# Nanobody variants against a Streptosporangiales secreted protein

The starting design is a 124-residue nanobody (VHH) that sits mainly against loops of a secreted protein from Streptosporangiales, using all three CDRs and part of its framework. All structures and binding effects described here come from computation, and none has been measured.

Target sequence: MTPLRTATGLALAAVLVSIAPSAAQAAAGPADTTAAKTTQWGPTYSPGRKAKALGSLTASDEDHEDIPAAGTVRISGRLHDLTRKGTACGWAVFRVTYRTPDGNLPFRHRSVSTCSYGTSKPFAFAYHDVYEVELKVCAEPKAAKPSLTCLYAGTWKVLYVSS

Starting design: QVQLQESGGGLVQAGGSLRLSCTTSGFTSSTKRLSWFRQAPGEEREFVGAIRWSSGSTDYADSVKGRFTISRDNAKNTFYLQMNSLKTEDTAVYYCAKITILGGSPYVSLISYWGQGTQVTVSS

The predicted pose of the binder on its target:
């Protein structure tokens, strides 16, 4: 413990102001927004434990509407190919469900793959107006796209749902 | 149950203005977003704009930005569409709506409530 003169004591007093659900947030930008929340997810494995993915997710500016959404979701992490034979590739497929202004919830896929055993592949991306993020991890032969089996067999792991 | 009723439609000359109202019942303080849509003959229903009830913040379709304004009056359980600089292509039946989540993950489903509509006709 260091009773440092870092003037952080005054900064801690400022934090107390933010704890009081003070009108200070009335001067903040858009009403009903919340601060960013970061969670760790994974490791999540493919069937047979031939690939894994892990990382973090940051959701910011959640609006808590009737169809809720985060203003921004950032997803980052690493993908591992756990097969020692270099013929299989690890895949991480994200299904991102977003809110449109007319009140619909379409989704899109974002995929990452690596065919290199012993190293990991970093990834980072962001989406706006996000209701939900889900993950599938697969291990499959090299291809331009994840297979239909990867996309449709098994269960998606939920990484984030706005509330 | 939520009910919605539009009013204020009519005939107006191009360049004119008109204000629509949507009166709600069964409305709770937890309702957070109300929307306007429109439908011209032979076309699909089109989003016009929406208001977040708590903050008053609004979203608009590009075709109406700068001309239309949505507002609310909490005391009257009513929200409004102020339409300025009207064009003939704004001719449509206008609907107010509430859209919300009925069920969540993994199979998201939505439910929507609609008024009966009010006709707006813009003549040249």
């Amino acid at each position: 413990m260091t009773p440092l003169r870092t003037a952080t004591g005054l900064a801690l007093a400022a934090v107390l102001v933010s704890i009081a659900p003070s009108a200070a947030q009335a001067a903040a930008g858009p009403a009903d927004t919340t601060a960013a929340k970061t969670t760790q997810w994974g490791p999540t494995y493919s069937p047979g434990r031939k690939a894994k993915a892990l990382g973090s997710l940051t959701a910011s500016d959640e609006d808590h509407e009737d169809i809720p959404a985060a203003g921004t979701v950032r997803i980052s992490g690493r993908l591992h190919d756990l097969t020692r034979k270099g013929t299989a590739c690890g895949w991480a497929v994200f299904r991102v469900t977003y809110r449109t202004p007319d009140g619909n919830l379409p989704f899109r896929h974002r995929s990452v793959s690596t065919c290199s055993y012993g190293t990991s592949k970093p990834f980072a991306f962001a989406y706006h107006d996000v209701y939900e993020v889900e993950l599938k991890v697969c291990a499959e032969p090299k291809a331009a796209k994840p297979s239909l089996t990867c996309l449709y067999a098994g269960t998606w792991k939920v990484l984030y749902v706005s509330s | 149950q939520v009910q919605l009723q539009e009013s204020g439609g009519g005939l107006v000359q191009a360049g004119g203005s008109l204000r629509l109202s949507c009166t709600t019942s069964g409305f709770t303080s937890s309702t957070k977003r109300l929307s306007w849509f429109r439908q011209a003959p032979g076309e699909e229903r089109e989003f016009v704009g929406a208001i977040r009830w708590s903050s008053g913040s609004t979203d608009y379709a590009d075709s109406v930005k700068g001309r239309f304004t949505i507002s609310r009056d909490n005391a009257k359980n009513t929200f409004y569409l102020q339409m300025n600089s009207l064009k003939t292509e704004d001719t449509a039946v206008y609907y107010c709506a509430k859209i919300t989540i009925l069920g969540g993950s993994p199979y998201v489903s939505l439910i929507s409530y609609w008024g009966q509509g009010t006709q707006v006709t813009v003549s040249s």

Numbering runs sequentially along each chain, without an antibody scheme, and residues belong to the binder unless marked as the target's.

At an acidic target loop, Lys32 hydrogen-bonds to target His64 and Asp66, and Arg33 and Thr100 also bond to target Asp66. Arg52 and Lys98 form salt bridges with target Glu65 and Asp66, respectively. Framework residues Phe37 and Phe47 meet a second loop around target Pro101 and Asp102. In CDR3, Ile99, Ile101, Val108 and Leu110 cover a hydrophobic patch made of target Ile67, Leu105 and Tyr131.

Each candidate is built from and compared with the parent, the best design up to that point.

## p.Ser30Tyr and p.Gly103Arg

Together, p.Ser30Tyr in CDR1 and p.Gly103Arg in CDR3 are expected to enhance affinity. Ser30 only grazes target Asp66, Gly103 has no stable partner, and neither new side chain gains one. The binder shifts on the target, but the contacts do not explain the gain. Both edits are carried forward.

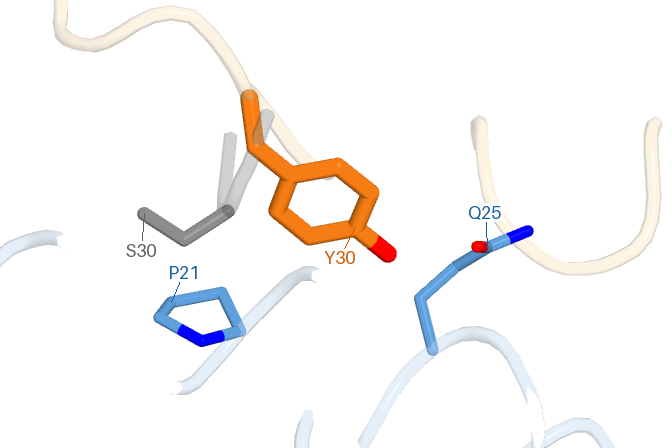
The p.Ser30Tyr site with the old binder laid onto the new pose, showing the old side chain in gray, the new one in orange, and target Pro21 and Gln25 in blue. In every panel, a dashed line is a polar contact in that particular model; the text follows the consensus of the predictions, so the two can differ.

## p.Leu110Pro

The CDR3 edit p.Leu110Pro is predicted to be very harmful. Leu110 rests against target Ile67 and Leu105, and with proline the binder cannot be placed reliably. Proline probably both removes hydrophobic contact and constrains the loop backbone. The parent keeps leucine.

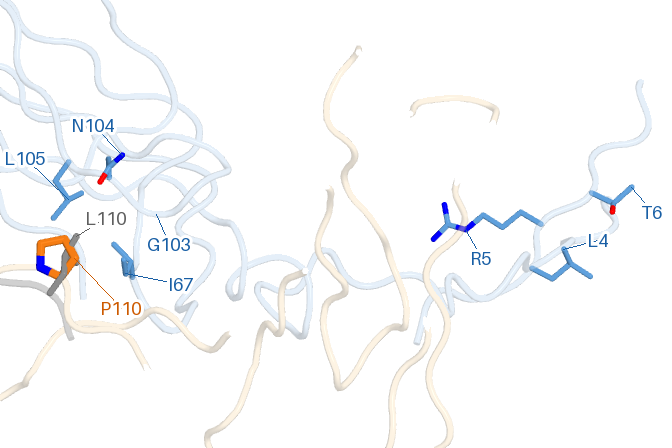
The p.Leu110Pro site, with target residues including Ile67, Asn104 and Leu105.

## p.Tyr107Leu

With p.Tyr107Leu in CDR3, affinity is expected to fall sharply. Neither residue holds a lasting contact with the target, yet the binder moves. Tyrosine may support the shape of CDR3, and it stays.

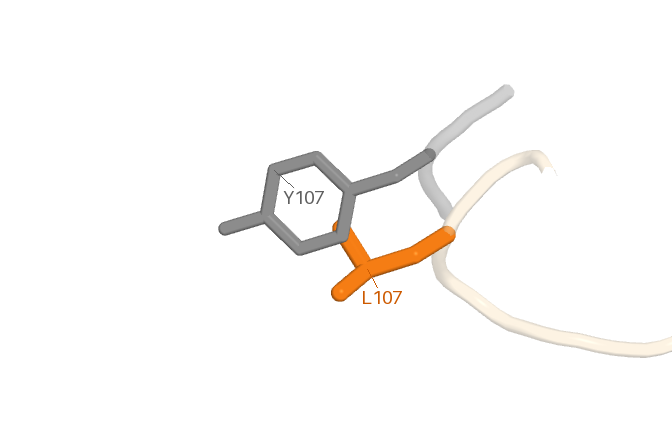
The p.Tyr107Leu site with the old binder laid onto the new pose and no target residue close enough to draw.

## p.Trp53Tyr and p.Ile99Phe

Combining p.Trp53Tyr in CDR2 with p.Ile99Phe in CDR3 is expected to reduce affinity greatly. In the parent, Trp53 has no regular partner and Ile99 touches target Ile67. The candidate has no dependable binding position. A phenyl ring could crowd the interface, or the smaller residue at 53 could unsettle CDR2. Neither edit is kept.

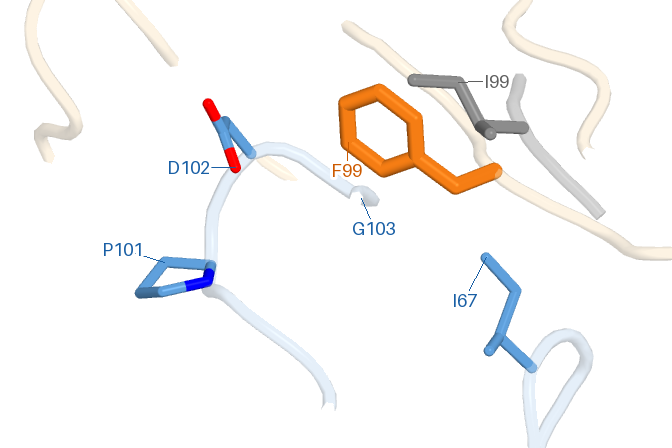
The p.Ile99Phe site with target Ile67, Pro101, Asp102 and Gly103.

## p.Trp53Leu and p.Ile111Arg

The pair p.Trp53Leu and p.Ile111Arg is predicted to be strongly harmful and is dropped. Neither original residue steadily touches the target, so lost contacts do not explain why the candidate's placement becomes uncertain. The cause may lie in the binder's own loop structure.

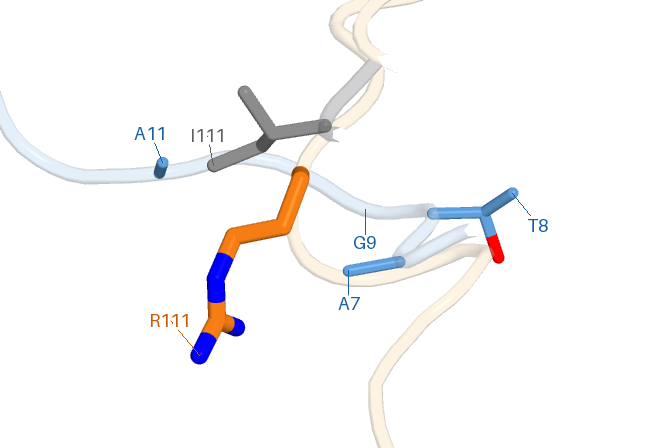
The p.Ile111Arg site, laid onto the parent's pose, with target Ala7, Thr8, Gly9 and Ala11.

## p.Thr100Val and p.Ser105Ala

A large loss of affinity is predicted for p.Thr100Val with p.Ser105Ala, both in CDR3. Thr100 hydrogen-bonds to the backbone of target Asp66, whereas Ser105, which bonds to target Glu132 in the starting design, has no stable contact in this parent. No convincing complex emerges. Valine has threonine's shape without its hydroxyl, a plausible cause that this pair does not isolate. The parent stands.

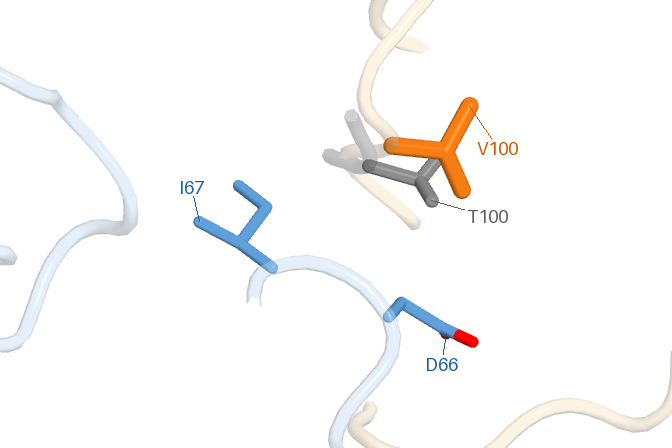
The p.Thr100Val site with target Asp66 and Ile67.

## p.Tyr107Trp

The edit p.Tyr107Trp is expected to reduce affinity. Like tyrosine, tryptophan makes no persistent target contact, so the interface offers no direct explanation. The penalty is milder than with leucine, suggesting that an aromatic ring partly preserves a structural role. Tyr107 remains.

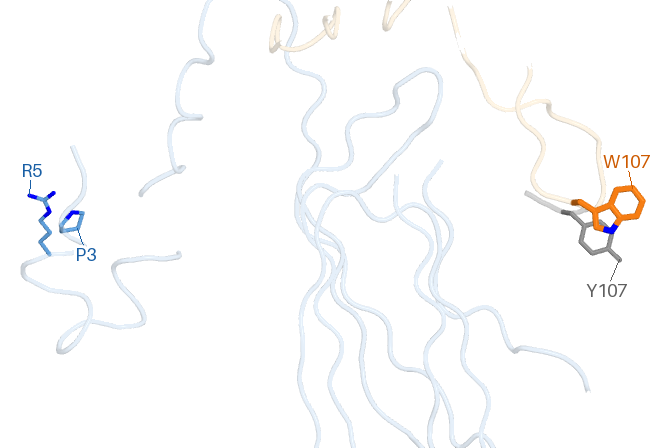
The p.Tyr107Trp site with target Pro3 and Arg5.

## p.Thr28Val and p.Val108Glu

The candidate carrying p.Thr28Val in CDR1 and p.Val108Glu in CDR3 is predicted to bind less well and is set aside. Position 28 has no settled partner either way. Glu108 trades valine's nonpolar contact with target Tyr131 for a hydrogen bond, which may not repay the cost of bringing a charge to a hydrophobic patch.

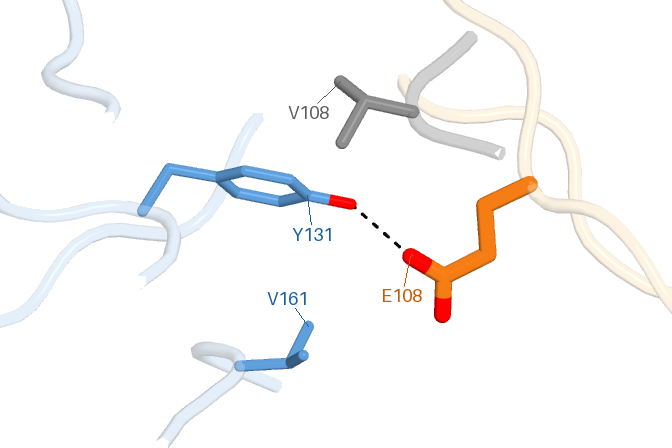
The p.Val108Glu site with target Tyr131 and Val161, the old binder laid onto the new pose.

## p.Ser112Arg

On its own, p.Ser112Arg in CDR3 is predicted to be helpful. Serine makes no lasting contact, while arginine hydrogen-bonds to target Asn104. The longer side chain probably brings a donor within reach of this polar loop. Arg112 joins the parent.

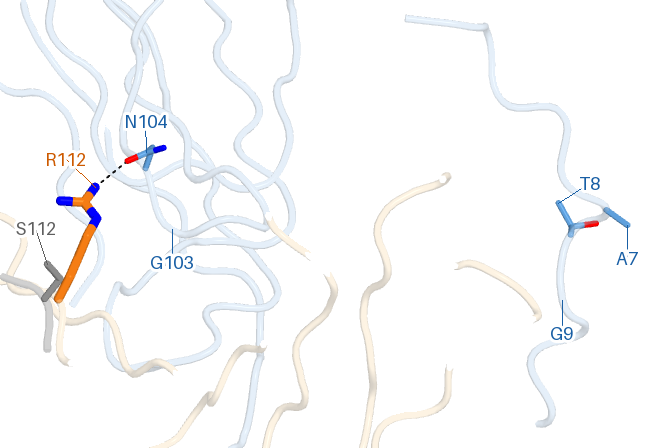
The p.Ser112Arg site, with target residues including Gly103 and Asn104.

## p.Asp59Glu and p.Leu110Ile

Affinity is expected to rise with p.Asp59Glu in CDR2 and p.Leu110Ile. Glu59, one carbon longer, reaches target Pro101 where aspartate has no stable contact. Ile110 still meets target Leu105 but exchanges target Ile67 for target Asn104.

Elsewhere, Arg112 gains a hydrogen bond to the backbone of target Gly103, while Ile99 leaves target Ile67 and Ile101 loses a backbone bond to target Asp66. A closer fit to the second loop seems to outweigh these losses, though neither edit can be credited alone. Both are carried forward.

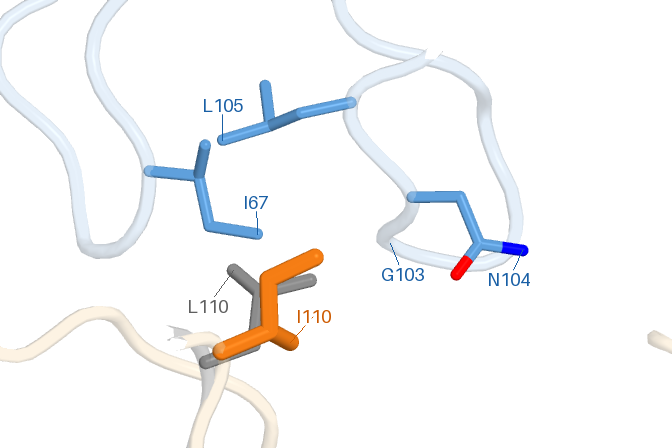
The p.Leu110Ile site with target Ile67, Gly103, Asn104 and Leu105.

## p.Lys32Gln and p.Ile99Lys

Pairing p.Lys32Gln with p.Ile99Lys is predicted to be very harmful. Lys32 bonds to the backbone of target His64 and lies along target Glu65, and Ile99 now sits against target Gly103. The candidate finds no reliable pose. It removes a positive charge beside the acidic loop and adds one at a nonpolar contact, and either could be responsible. The parent is unchanged.

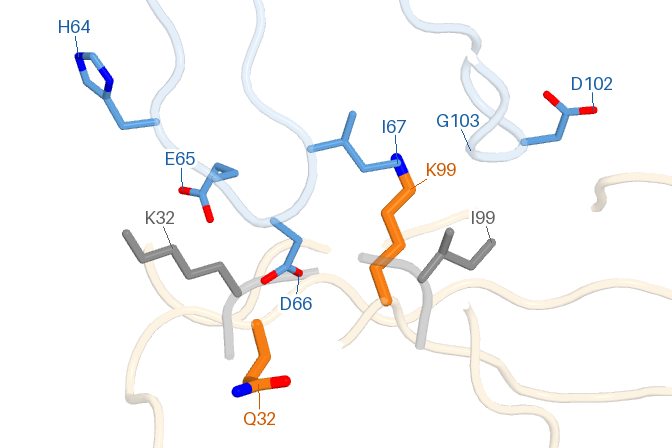
The p.Lys32Gln and p.Ile99Lys sites, laid onto the parent's pose, with target His64 to Ile67, Asp102 and Gly103.

## p.Glu59Asp and p.Thr100Val

The edits p.Glu59Asp and p.Thr100Val are expected to reduce affinity severely, and neither is retained. Residue 59 still touches target Pro101. Val100 lies against target Asp66 without threonine's hydrogen bond, and the binder shifts. The missing bond is the more visible change, but the shorter acid may also contribute.

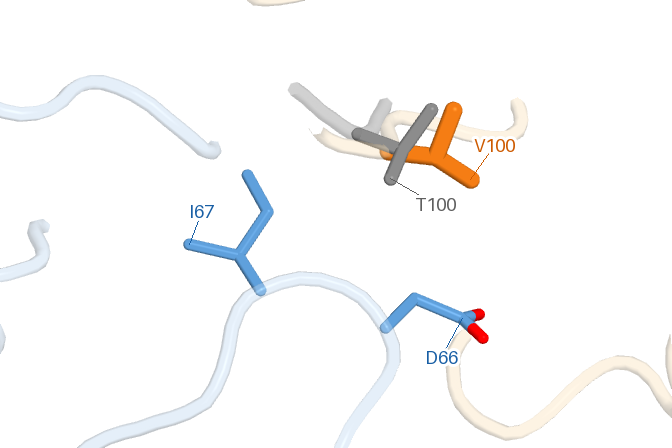
The p.Thr100Val site with target Asp66 and Ile67, the old binder laid onto the new pose.

## p.Val108Leu

The single edit p.Val108Leu is predicted to be harmful. Valine only brushes target Tyr131 in this parent; leucine makes fuller contact, but the pose changes. The extra bulk may improve one contact at the expense of the overall fit. Val108 stays.

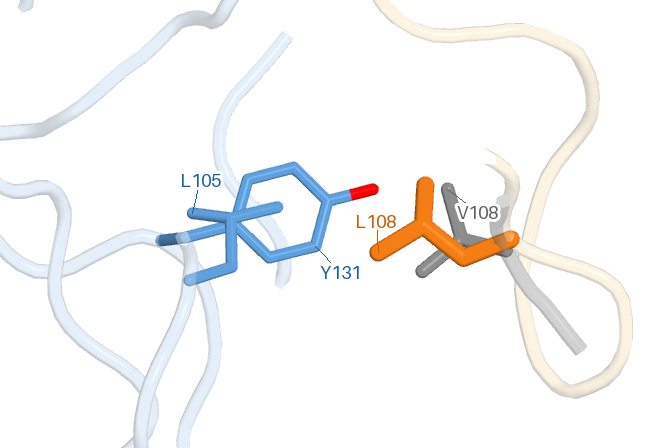
The p.Val108Leu site with target Leu105 and Tyr131.

## p.Tyr30Glu and p.Ile101Asn

Much weaker binding is expected from p.Tyr30Glu with p.Ile101Asn. Tyr30 skims target Asp66, while Ile101 nestles among target Ile67, Pro68 and Tyr131. The candidate cannot be positioned with confidence. Glutamate could repel the acidic loop, and asparagine probably suits the hydrophobic patch poorly. Both edits are discarded.

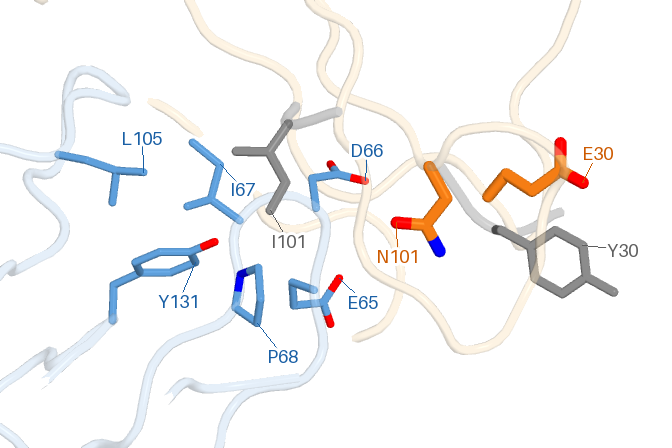
The p.Ile101Asn and p.Tyr30Glu sites, laid onto the parent's pose, with target residues including Asp66, Ile67, Pro68 and Tyr131.

## p.Lys32Arg and p.Ile99Asn

Together, p.Lys32Arg and p.Ile99Asn are predicted to be highly harmful and are not adopted. The parent's contacts here are with target His64, Glu65 and Gly103, and the candidate yields no trustworthy complex to compare. Keeping a positive charge at 32 is evidently not enough in this pair: lysine's shape, a nonpolar residue at 99, or both may matter.

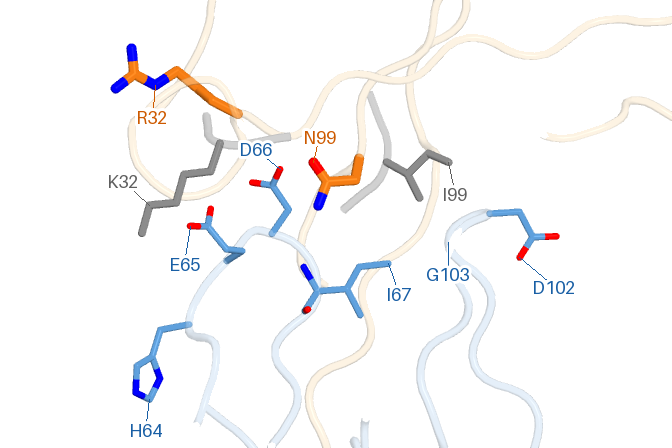
The p.Lys32Arg and p.Ile99Asn sites, laid onto the parent's pose, with target His64 to Ile67, Asp102 and Gly103.

## p.Trp53Leu and p.Ile101Arg

The combination of p.Trp53Leu and p.Ile101Arg is expected to reduce affinity. Position 53 remains without a steady partner. Arg101 keeps contact with target Pro68 and Tyr131 and hydrogen-bonds to the latter, but loses target Ile67, which Ile110 picks up. Lys98 and Thr100 both lose their bonds to target Asp66, which probably costs more than the new contacts return. The parent is retained.

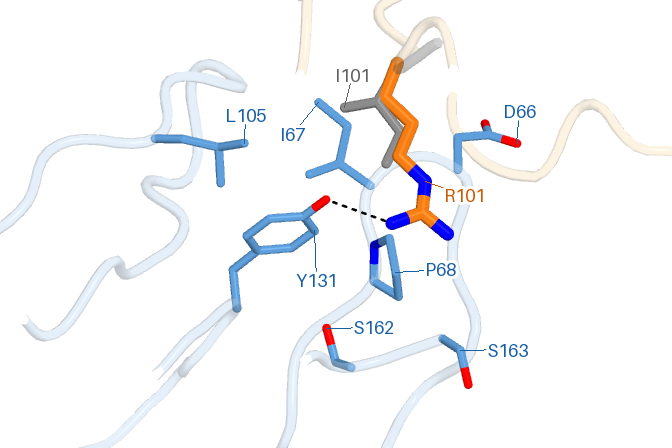
The p.Ile101Arg site, with target residues including Asp66, Ile67, Pro68 and Tyr131.

## p.Thr100Val and p.Ile110Val

For p.Thr100Val with p.Ile110Val, the prediction is a steep drop in affinity. Val100 loses the bond to target Asp66, and Val110 keeps target Leu105 while moving from target Asn104 to target Ile67. In the shifted pose, Arg103 gains target Glu132 and Val161, and Arg33 leans on target Asp66. However, Lys32 releases target His64 and Glu65, and Arg33 loses its bond to target Pro101. The new contacts apparently cannot replace these anchors, and neither edit is kept.

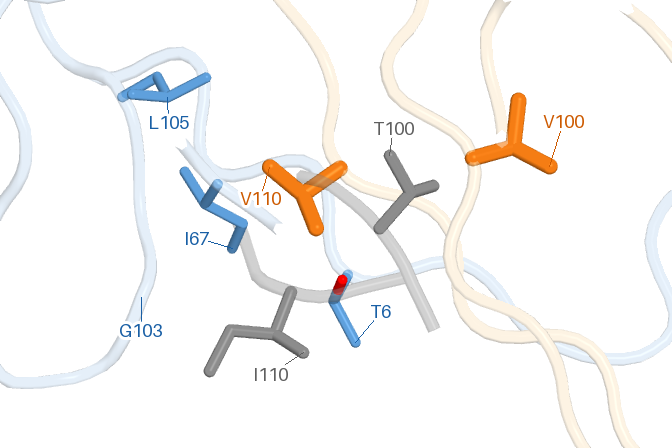
The p.Ile110Val and p.Thr100Val sites with target Thr6, Ile67, Gly103 and Leu105, the old binder laid onto the new pose.

## The design with p.Ser30Tyr, p.Asp59Glu, p.Gly103Arg, p.Leu110Ile and p.Ser112Arg

The best design of the series carries these five edits. It is predicted to bind far better than the starting design, and its interface is modelled with moderate confidence.

Final design: QVQLQESGGGLVQAGGSLRLSCTTSGFTSYTKRLSWFRQAPGEEREFVGAIRWSSGSTEYADSVKGRFTISRDNAKNTFYLQMNSLKTEDTAVYYCAKITILRGSPYVSIIRYWGQGTQVTVSS

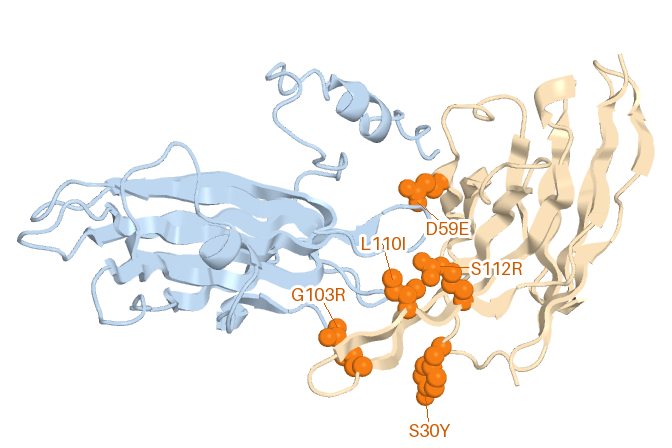
The whole final complex, with the target in pale blue, the binder in pale orange and the side chains that differ from the start as orange spheres.

## What this target wants from a binder

At the acidic loop, target Asp63 to Asp66, the predictions favor positive charges and hydrogen-bond donors: Lys32, Arg52, Lys98 and Thr100. Arg33 links this loop to the second one, target Pro101 to Leu105. There the favored arrangement has aromatic Phe37 and Phe47, branched nonpolar Ile99 and Ile110, and the long polar side chains of Glu59 and Arg112. Hydrophobic Ile101 covers target Ile67, Pro68 and Tyr131, while Arg103 bonds to target Tyr131 and the backbone of target Ser162.

The predictions argue against proline at 110, leucine at 108, and leucine or tryptophan in place of Tyr107, even though that tyrosine has no steady target contact. On evidence from paired edits only, they also disfavor valine at 100, replacing Lys32 or Trp53, an aromatic ring at 99, and polar or charged residues at 99, 101, 108 or 111. An added contact is best judged by whether the existing bonds to both target loops survive it.